Side-chain swaps in an antibody Fv against a heavy-metal-associated domain

The target is a heavy-metal-associated domain-containing protein from the DPANN group.

Target sequence: MKKIELNIKGMHCKSCVMVIKDALTEHEGIKDAEVDLKKGKATVLYDEKLIDAAKIENIISKEGYEAKLLK

Starting Fv, numbered sequentially along each chain: VH: EVQLVESGGGLVQPGGSLRLSCVASGFTFSNHLMNWVRQAPGKGLEWLSYISSAGDYTYYADSVKGRFTISRDNAKNSMYLQMNSLRAEDTAVYYCVRLLKPHRGSLVAHLFDSWGQGTLVTVSS VL: DIVMTQSPLSLPVTPGEPASISCRSSQSLLALGTNYLDWYLQKPGQSPQLLIYLASYLESGVPDRFSGSGSGTDFTLKISRVEAEDVGVYYCMQDLDGYTFGQGTRLEIK

Nothing here is measured: every structure and every outcome is a computed prediction.

1. What does heavy-chain p.Ser52Phe do to the starting design, the first baseline? It makes a far poorer predicted binder. Ser52, in CDR-H2, only grazes target Glu28 and Leu50, and with phenylalanine there the complex cannot be modelled reliably. A bulky ring may be hard to fit where serine sits, but there are no dependable new contacts to confirm that.

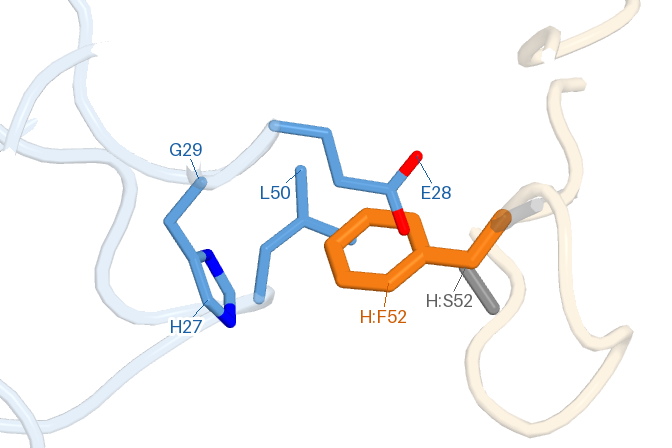
Heavy-chain p.Ser52Phe laid onto the baseline's pose, with the old side chain gray, the new one orange, and target His27, Glu28, Gly29 and Leu50 blue. Each close-up shows one of several predicted models, with close polar atoms joined by dashes; the text follows the consensus of the predictions, so the two can differ.

2. How does heavy-chain p.Leu33Glu + p.Ser106Ile fare? Predicted binding is essentially unchanged, and the baseline stays. In CDR-H1, Leu33 lightly touches target Glu28 and Leu50, whereas Glu33 presses against Glu28 despite their like charges. In CDR-H3, Ile106 keeps serine's hydrogen bond to target Lys21, which uses the binder's backbone. Elsewhere, heavy-chain Tyr50 loses its hydrogen bond to target Asp47, and heavy-chain Lys101 loses those to the backbone of target Thr25 and His27. The contacts do not explain why this costs so little.

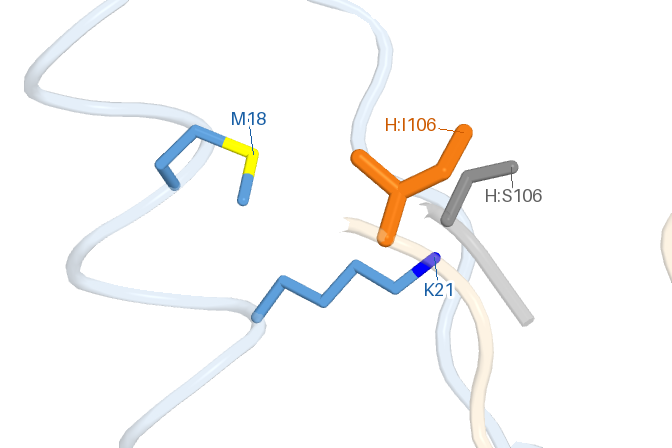
Heavy-chain p.Ser106Ile with target Met18 and Lys21.

3. What comes of light-chain p.Tyr36Thr + p.Asp97Asn? The result is a large predicted loss. In the baseline, Tyr36 of CDR-L1 lies against target Lys31 and Leu45, and Asp97 of CDR-L3 against target Met1. The variant has no trustworthy placement on the target. Threonine may be too short to replace the ring, though this round cannot separate the two swaps.

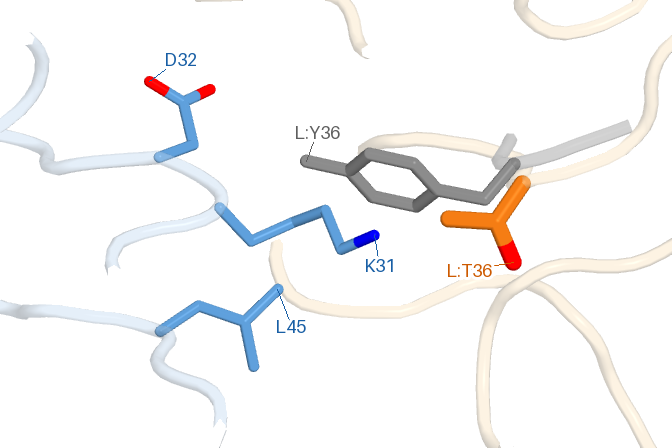
Light-chain p.Tyr36Thr laid onto the baseline's pose, near target Lys31, Asp32 and Leu45.

4. What happens with heavy-chain p.Leu33His? It is expected to reduce affinity sharply. Leucine makes only glancing contact with target Glu28 and Leu50, yet histidine leaves the binding arrangement uncertain. Since glutamate is tolerated here in round 2, the rigid ring is a likelier problem than polarity alone.

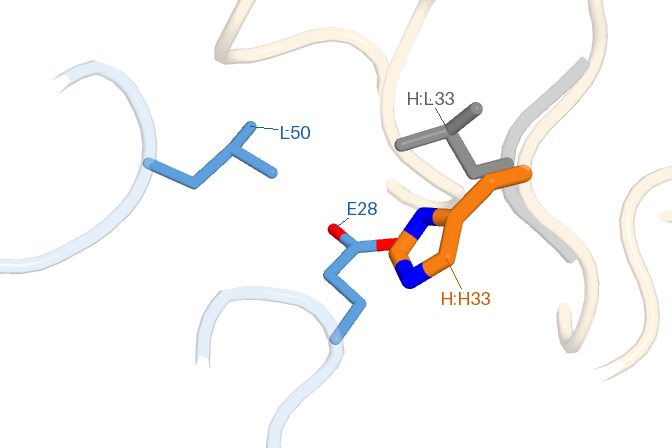
Heavy-chain p.Leu33His superimposed on the baseline's pose, near target Glu28 and Leu50.

5. How does the design respond to heavy-chain p.Tyr50Asp? It becomes a much poorer predicted binder. Tyr50, in CDR-H2, hydrogen-bonds to target Asp47 and rests against target Leu50, while the variant yields no convincing complex. Aspartate lacks the ring's reach and would bring a negative charge toward Asp47, either of which could hurt.

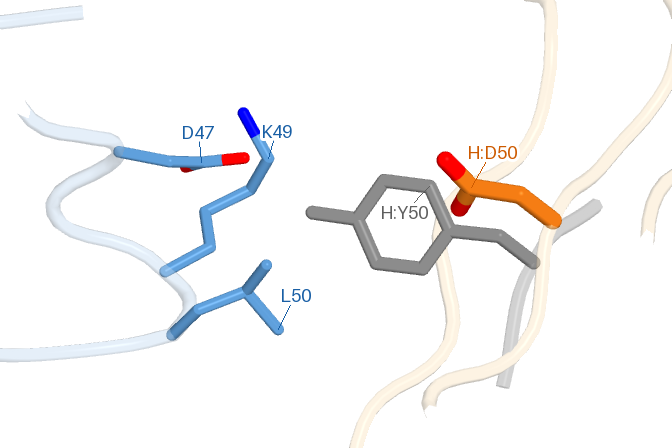
Heavy-chain p.Tyr50Asp with target Asp47, Lys49 and Leu50.

6. What is the effect of heavy-chain p.Tyr57Lys? It brings a large predicted gain and becomes the new baseline. Tyrosine at this CDR-H2 position leans on target Leu50, and so does lysine, whose long hydrocarbon stem can serve as a packing surface. The contacts therefore do not explain the gain. A positive charge may suit a region that includes target Glu28 and Asp47, but no new salt bridge appears.

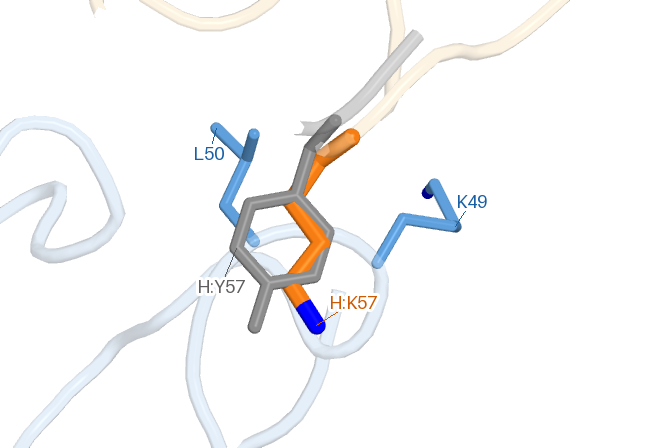
Heavy-chain p.Tyr57Lys with target Lys49 and Leu50.

7. With heavy-chain Lys57 carried forward, what does heavy-chain p.Tyr50Val do? It causes a large predicted loss. Valine keeps neither tyrosine's hydrogen bond to target Asp47 nor its packing on target Leu50. Heavy-chain Leu33 also shifts its contact from target Leu50 to Glu28. A small hydrophobic side chain apparently cannot span the gap.

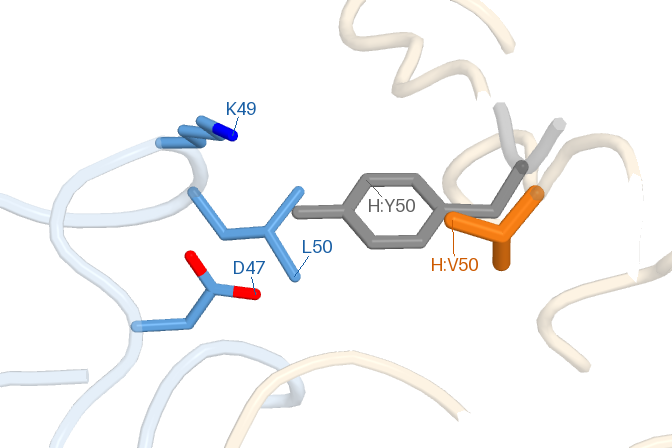
Heavy-chain p.Tyr50Val beside target Asp47, Lys49 and Leu50.

8. What follows from heavy-chain p.Ser52Phe + light-chain p.Tyr99Phe? The variant is a far poorer predicted binder. Phe52 packs against target Glu28 and Leu50, which serine only brushes, and light-chain position 99 has no lasting contact either way. Heavy-chain Leu33 trades target Leu50 for Glu28, and heavy-chain His103 gains a hydrogen bond to target Asp22. However, heavy-chain Tyr50 loses its bond to target Asp47, and heavy-chain Tyr59 leaves target Lys49. Taken with round 1, this suggests that a ring at 52 disturbs its neighbours.

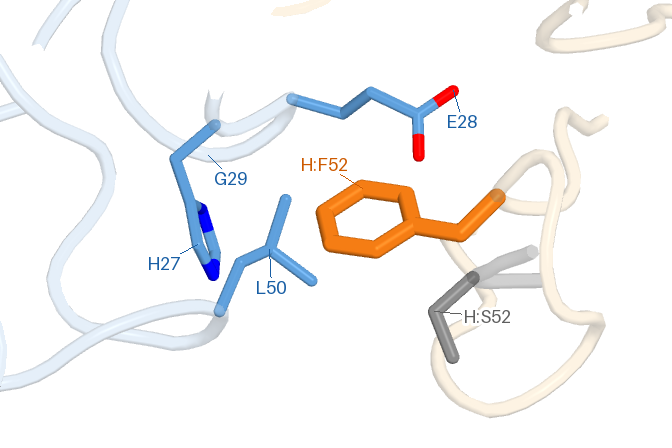
Heavy-chain p.Ser52Phe with target His27, Glu28, Gly29 and Leu50.

9. How does heavy-chain p.Tyr59Asn + light-chain p.Tyr36Leu compare with the baseline? The pair is expected to reduce affinity. Asn59, in CDR-H2, preserves the contact with target Lys49, but Leu36 loses tyrosine's hold on target Lys31 and Leu45. Light-chain Leu32 picks up Leu45, while heavy-chain His103 stops packing on target Thr25. The missing light-chain ring is a plausible cause, though neither swap is tested alone.

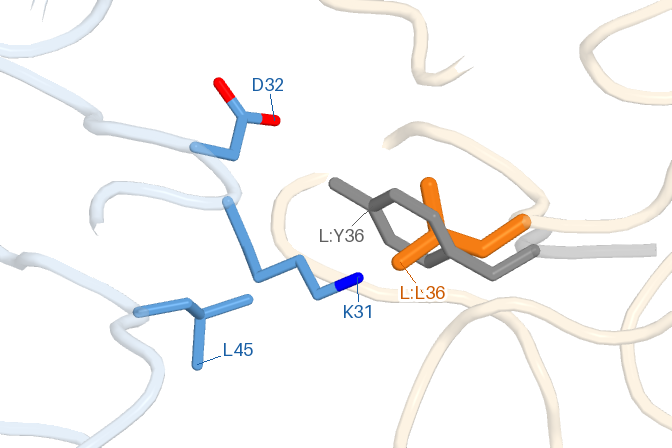
Light-chain p.Tyr36Leu with target Lys31, Asp32 and Leu45.

10. What about light-chain p.Thr34Tyr + p.Tyr36Trp, both in CDR-L1? Together they give a large predicted loss. Position 34 skims target Asp32 before and after. Trp36 retains target Lys31 and Leu45 and adds Asp32, and light-chain Leu32 also reaches Leu45. These contacts do not account for the loss, and they show that extra packing need not improve a design.

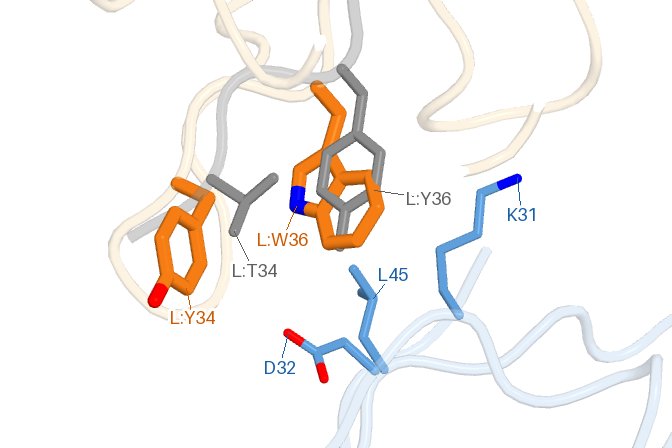
Light-chain p.Thr34Tyr + p.Tyr36Trp with target Lys31, Asp32 and Leu45.

11. Where does heavy-chain p.Tyr50Ser + light-chain p.Leu32His lead? It leads to a much poorer predicted binder. In the baseline, Tyr50 engages target Asp47 and Leu50, and Leu32 of CDR-L1 lies across the target's strand residues Asp32, Ala33 and Thr43. The variant cannot be placed with confidence. Rounds 5 and 7 suggest that removing Tyr50 could be enough, so the histidine's share is unknown.

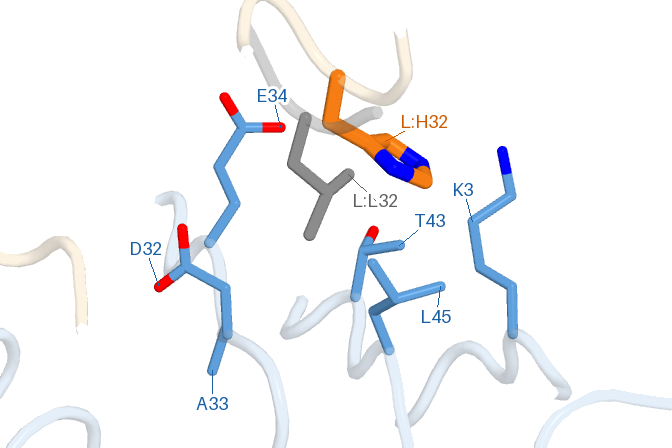
Light-chain p.Leu32His laid onto the baseline's pose, near target Asp32, Ala33, Glu34, Thr43 and Leu45.

12. What does heavy-chain p.Tyr50Lys bring? It is expected to reduce affinity greatly. Lysine replaces the hydrogen bond to target Asp47 with a salt bridge but gives up the packing on target Leu50, which heavy-chain Tyr59 now touches. Pairing charges seems a poor substitute for a rigid ring that offers both packing and a well-placed hydroxyl.

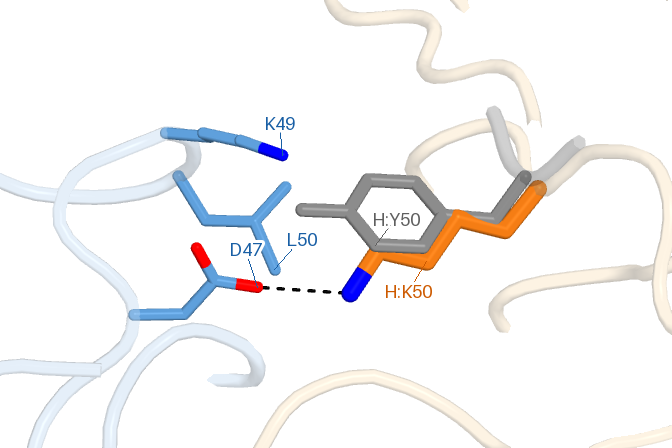
Heavy-chain p.Tyr50Lys with target Asp47, Lys49 and Leu50.

13. How does heavy-chain p.Ser52Gln turn out? It is a predicted loss. Where serine hardly meets the target, glutamine hydrogen-bonds to target Glu28 and packs against Leu50. Heavy-chain Lys57 and His110 also gain hydrogen bonds to the backbone of target Leu50 and Lys31, respectively. The added contacts leave the loss unexplained, although both glutamine and phenylalanine point to a preference for a small residue here.

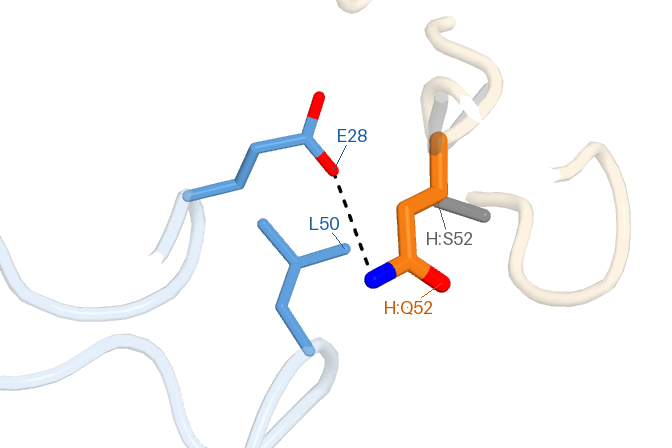
Heavy-chain p.Ser52Gln with target Glu28 and Leu50.

14. What does heavy-chain p.His110Leu do in CDR-H3? Predicted binding stays about level, and the swap is not kept. Leucine sits against target Lys31 as histidine does, while light-chain Ala31 and Leu96 gain contacts with target Leu45 and Met1, respectively. The histidine ring appears dispensable.

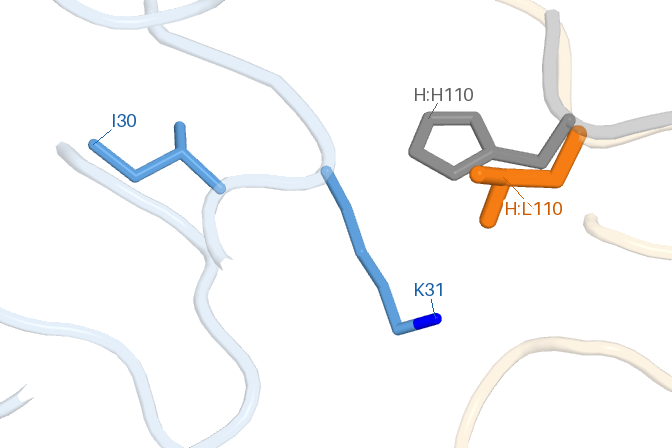
Heavy-chain p.His110Leu with target Ile30 and Lys31.

15. What results from heavy-chain p.Leu100Asn + p.His110Asn? The variant is a better predicted binder, and both CDR-H3 swaps join the baseline. Position 100 has no persistent target contact in either form, and Asn110 only brushes target Ile30 and Lys31, where histidine packs on Lys31. Heavy-chain Leu33 and Val108 gain packing on target Glu28 and Asp32, respectively. Heavy-chain Lys101 loses its bond to the backbone of target His27, and heavy-chain His103 its packing on target Thr25. The loop may settle differently, but neither swap can be credited alone.

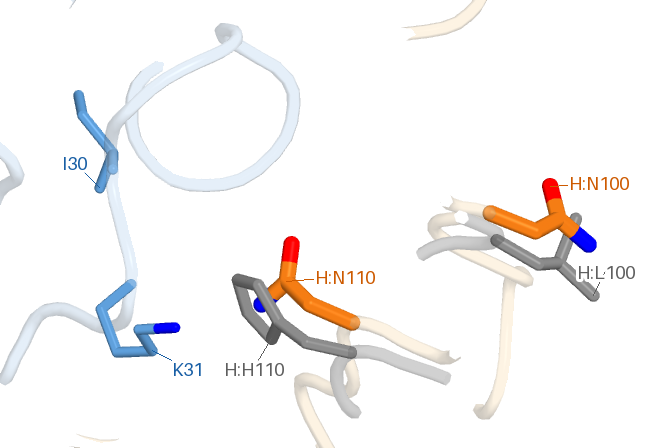
Heavy-chain p.Leu100Asn + p.His110Asn with target Ile30 and Lys31.

16. On this baseline, how does heavy-chain p.Leu33Ile + p.Ser106Asp fare? It is expected to reduce affinity. Leu33 now packs against target Glu28 and Leu50, whereas isoleucine, branched nearer the backbone, keeps only Glu28. Asp106 retains the backbone hydrogen bond to target Lys21. Either the changed shape or the added charge could be responsible, and round 2 shows that position 33 can lose its light touch on Leu50 without an overall penalty.

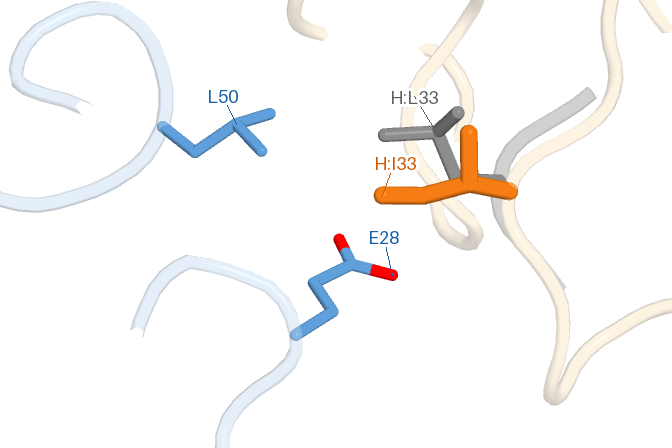
Heavy-chain p.Leu33Ile with target Glu28 and Leu50.

17. What happens with heavy-chain p.Tyr50Ile? A large predicted loss follows. Isoleucine makes no stable contact in place of tyrosine's with target Asp47 and Leu50, and heavy-chain Leu33 lets go of Leu50 too. Heavy-chain Lys101 regains its bond to the backbone of target His27, evidently without compensating. As with valine, hydrophobicity alone seems insufficient.

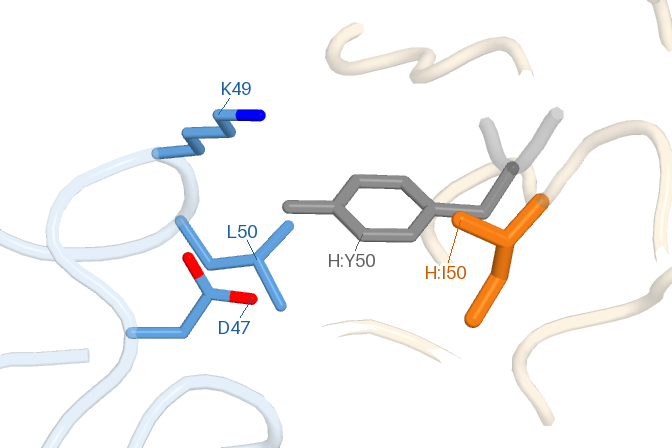
Heavy-chain p.Tyr50Ile beside target Asp47, Lys49 and Leu50.

18. What is the effect of heavy-chain p.His32Tyr + p.Val108Trp? It makes a poorer predicted binder. Position 32, in CDR-H1, scarcely meets target Glu28 in either form. In CDR-H3, Val108 rests on target Thr25 and Asp32, while tryptophan hydrogen-bonds to Thr25 and packs on Thr25 and Glu26 in the target's helix. Heavy-chain Ser106 loses its backbone bond to target Lys21. The large ring may displace the loop, though the swaps are not tested separately.

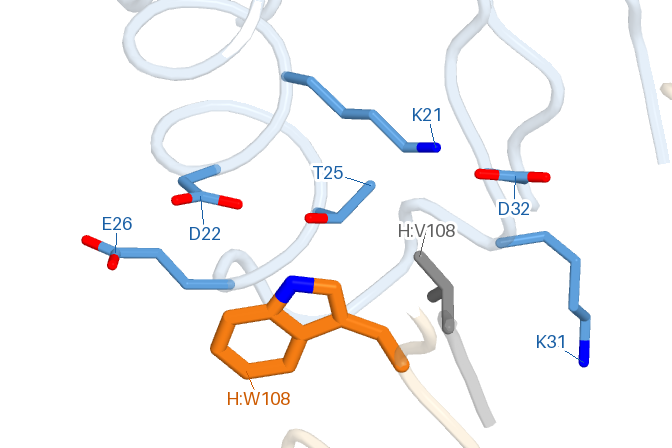
Heavy-chain p.Val108Trp with target Lys21, Asp22, Thr25, Glu26, Lys31 and Asp32.

The best design is the baseline from round 15, carrying heavy-chain p.Tyr57Lys + p.Leu100Asn + p.His110Asn. It is a far better predicted binder than the start, and its interface is modelled with confidence.

Final sequence: VH: EVQLVESGGGLVQPGGSLRLSCVASGFTFSNHLMNWVRQAPGKGLEWLSYISSAGDKTYYADSVKGRFTISRDNAKNSMYLQMNSLRAEDTAVYYCVRLNKPHRGSLVANLFDSWGQGTLVTVSS VL: DIVMTQSPLSLPVTPGEPASISCRSSQSLLALGTNYLDWYLQKPGQSPQLLIYLASYLESGVPDRFSGSGSGTDFTLKISRVEAEDVGVYYCMQDLDGYTFGQGTRLEIK

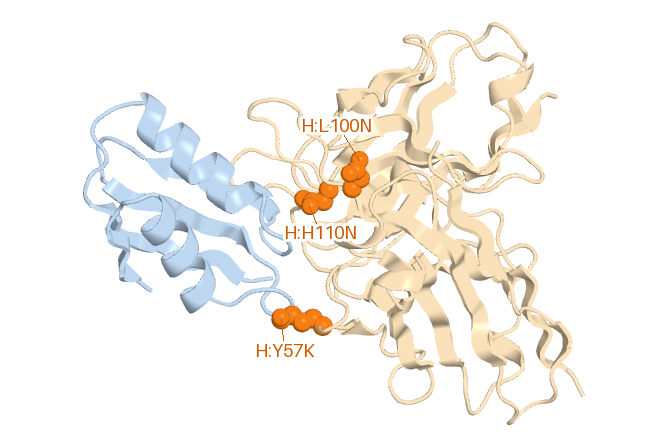
The final complex, with the target pale blue, the binder pale orange, and the side chains that differ from the start as orange spheres.

What does this target want from a binder? The predictions most clearly favor tyrosine at heavy-chain 50, bonding to target Asp47 and packing on Leu50. Around it, they favor a small serine at heavy-chain 52, lysine at 57 and leucine at 33, although glutamate at 33 is tolerated in one pairing. In CDR-H3 they favor asparagines at 100 and 110 as a pair. Paired swaps also support, less firmly, a compact valine at heavy-chain 108 and tyrosine at light-chain 36 against target Lys31.

The rest of the modelled interface is less well tested. Heavy-chain Ser53 hydrogen-bonds to target Glu28, heavy-chain Lys101 to the backbone of target Thr25 and Ile30, and light-chain Asp97 to that of target Met1. The backbones of heavy-chain Ser106 and light-chain Asp95 hold target Lys21 and Lys31, respectively. Heavy-chain Tyr59 lies on target Lys49, and light-chain Leu32 covers the target's strands.

The predictions argue against charged or aliphatic replacements for heavy-chain Tyr50, bulk at heavy-chain 52 and histidine at heavy-chain 33. They also caution against judging a swap by the contacts it adds, since a new salt bridge, hydrogen bond or packing surface can each accompany a predicted loss.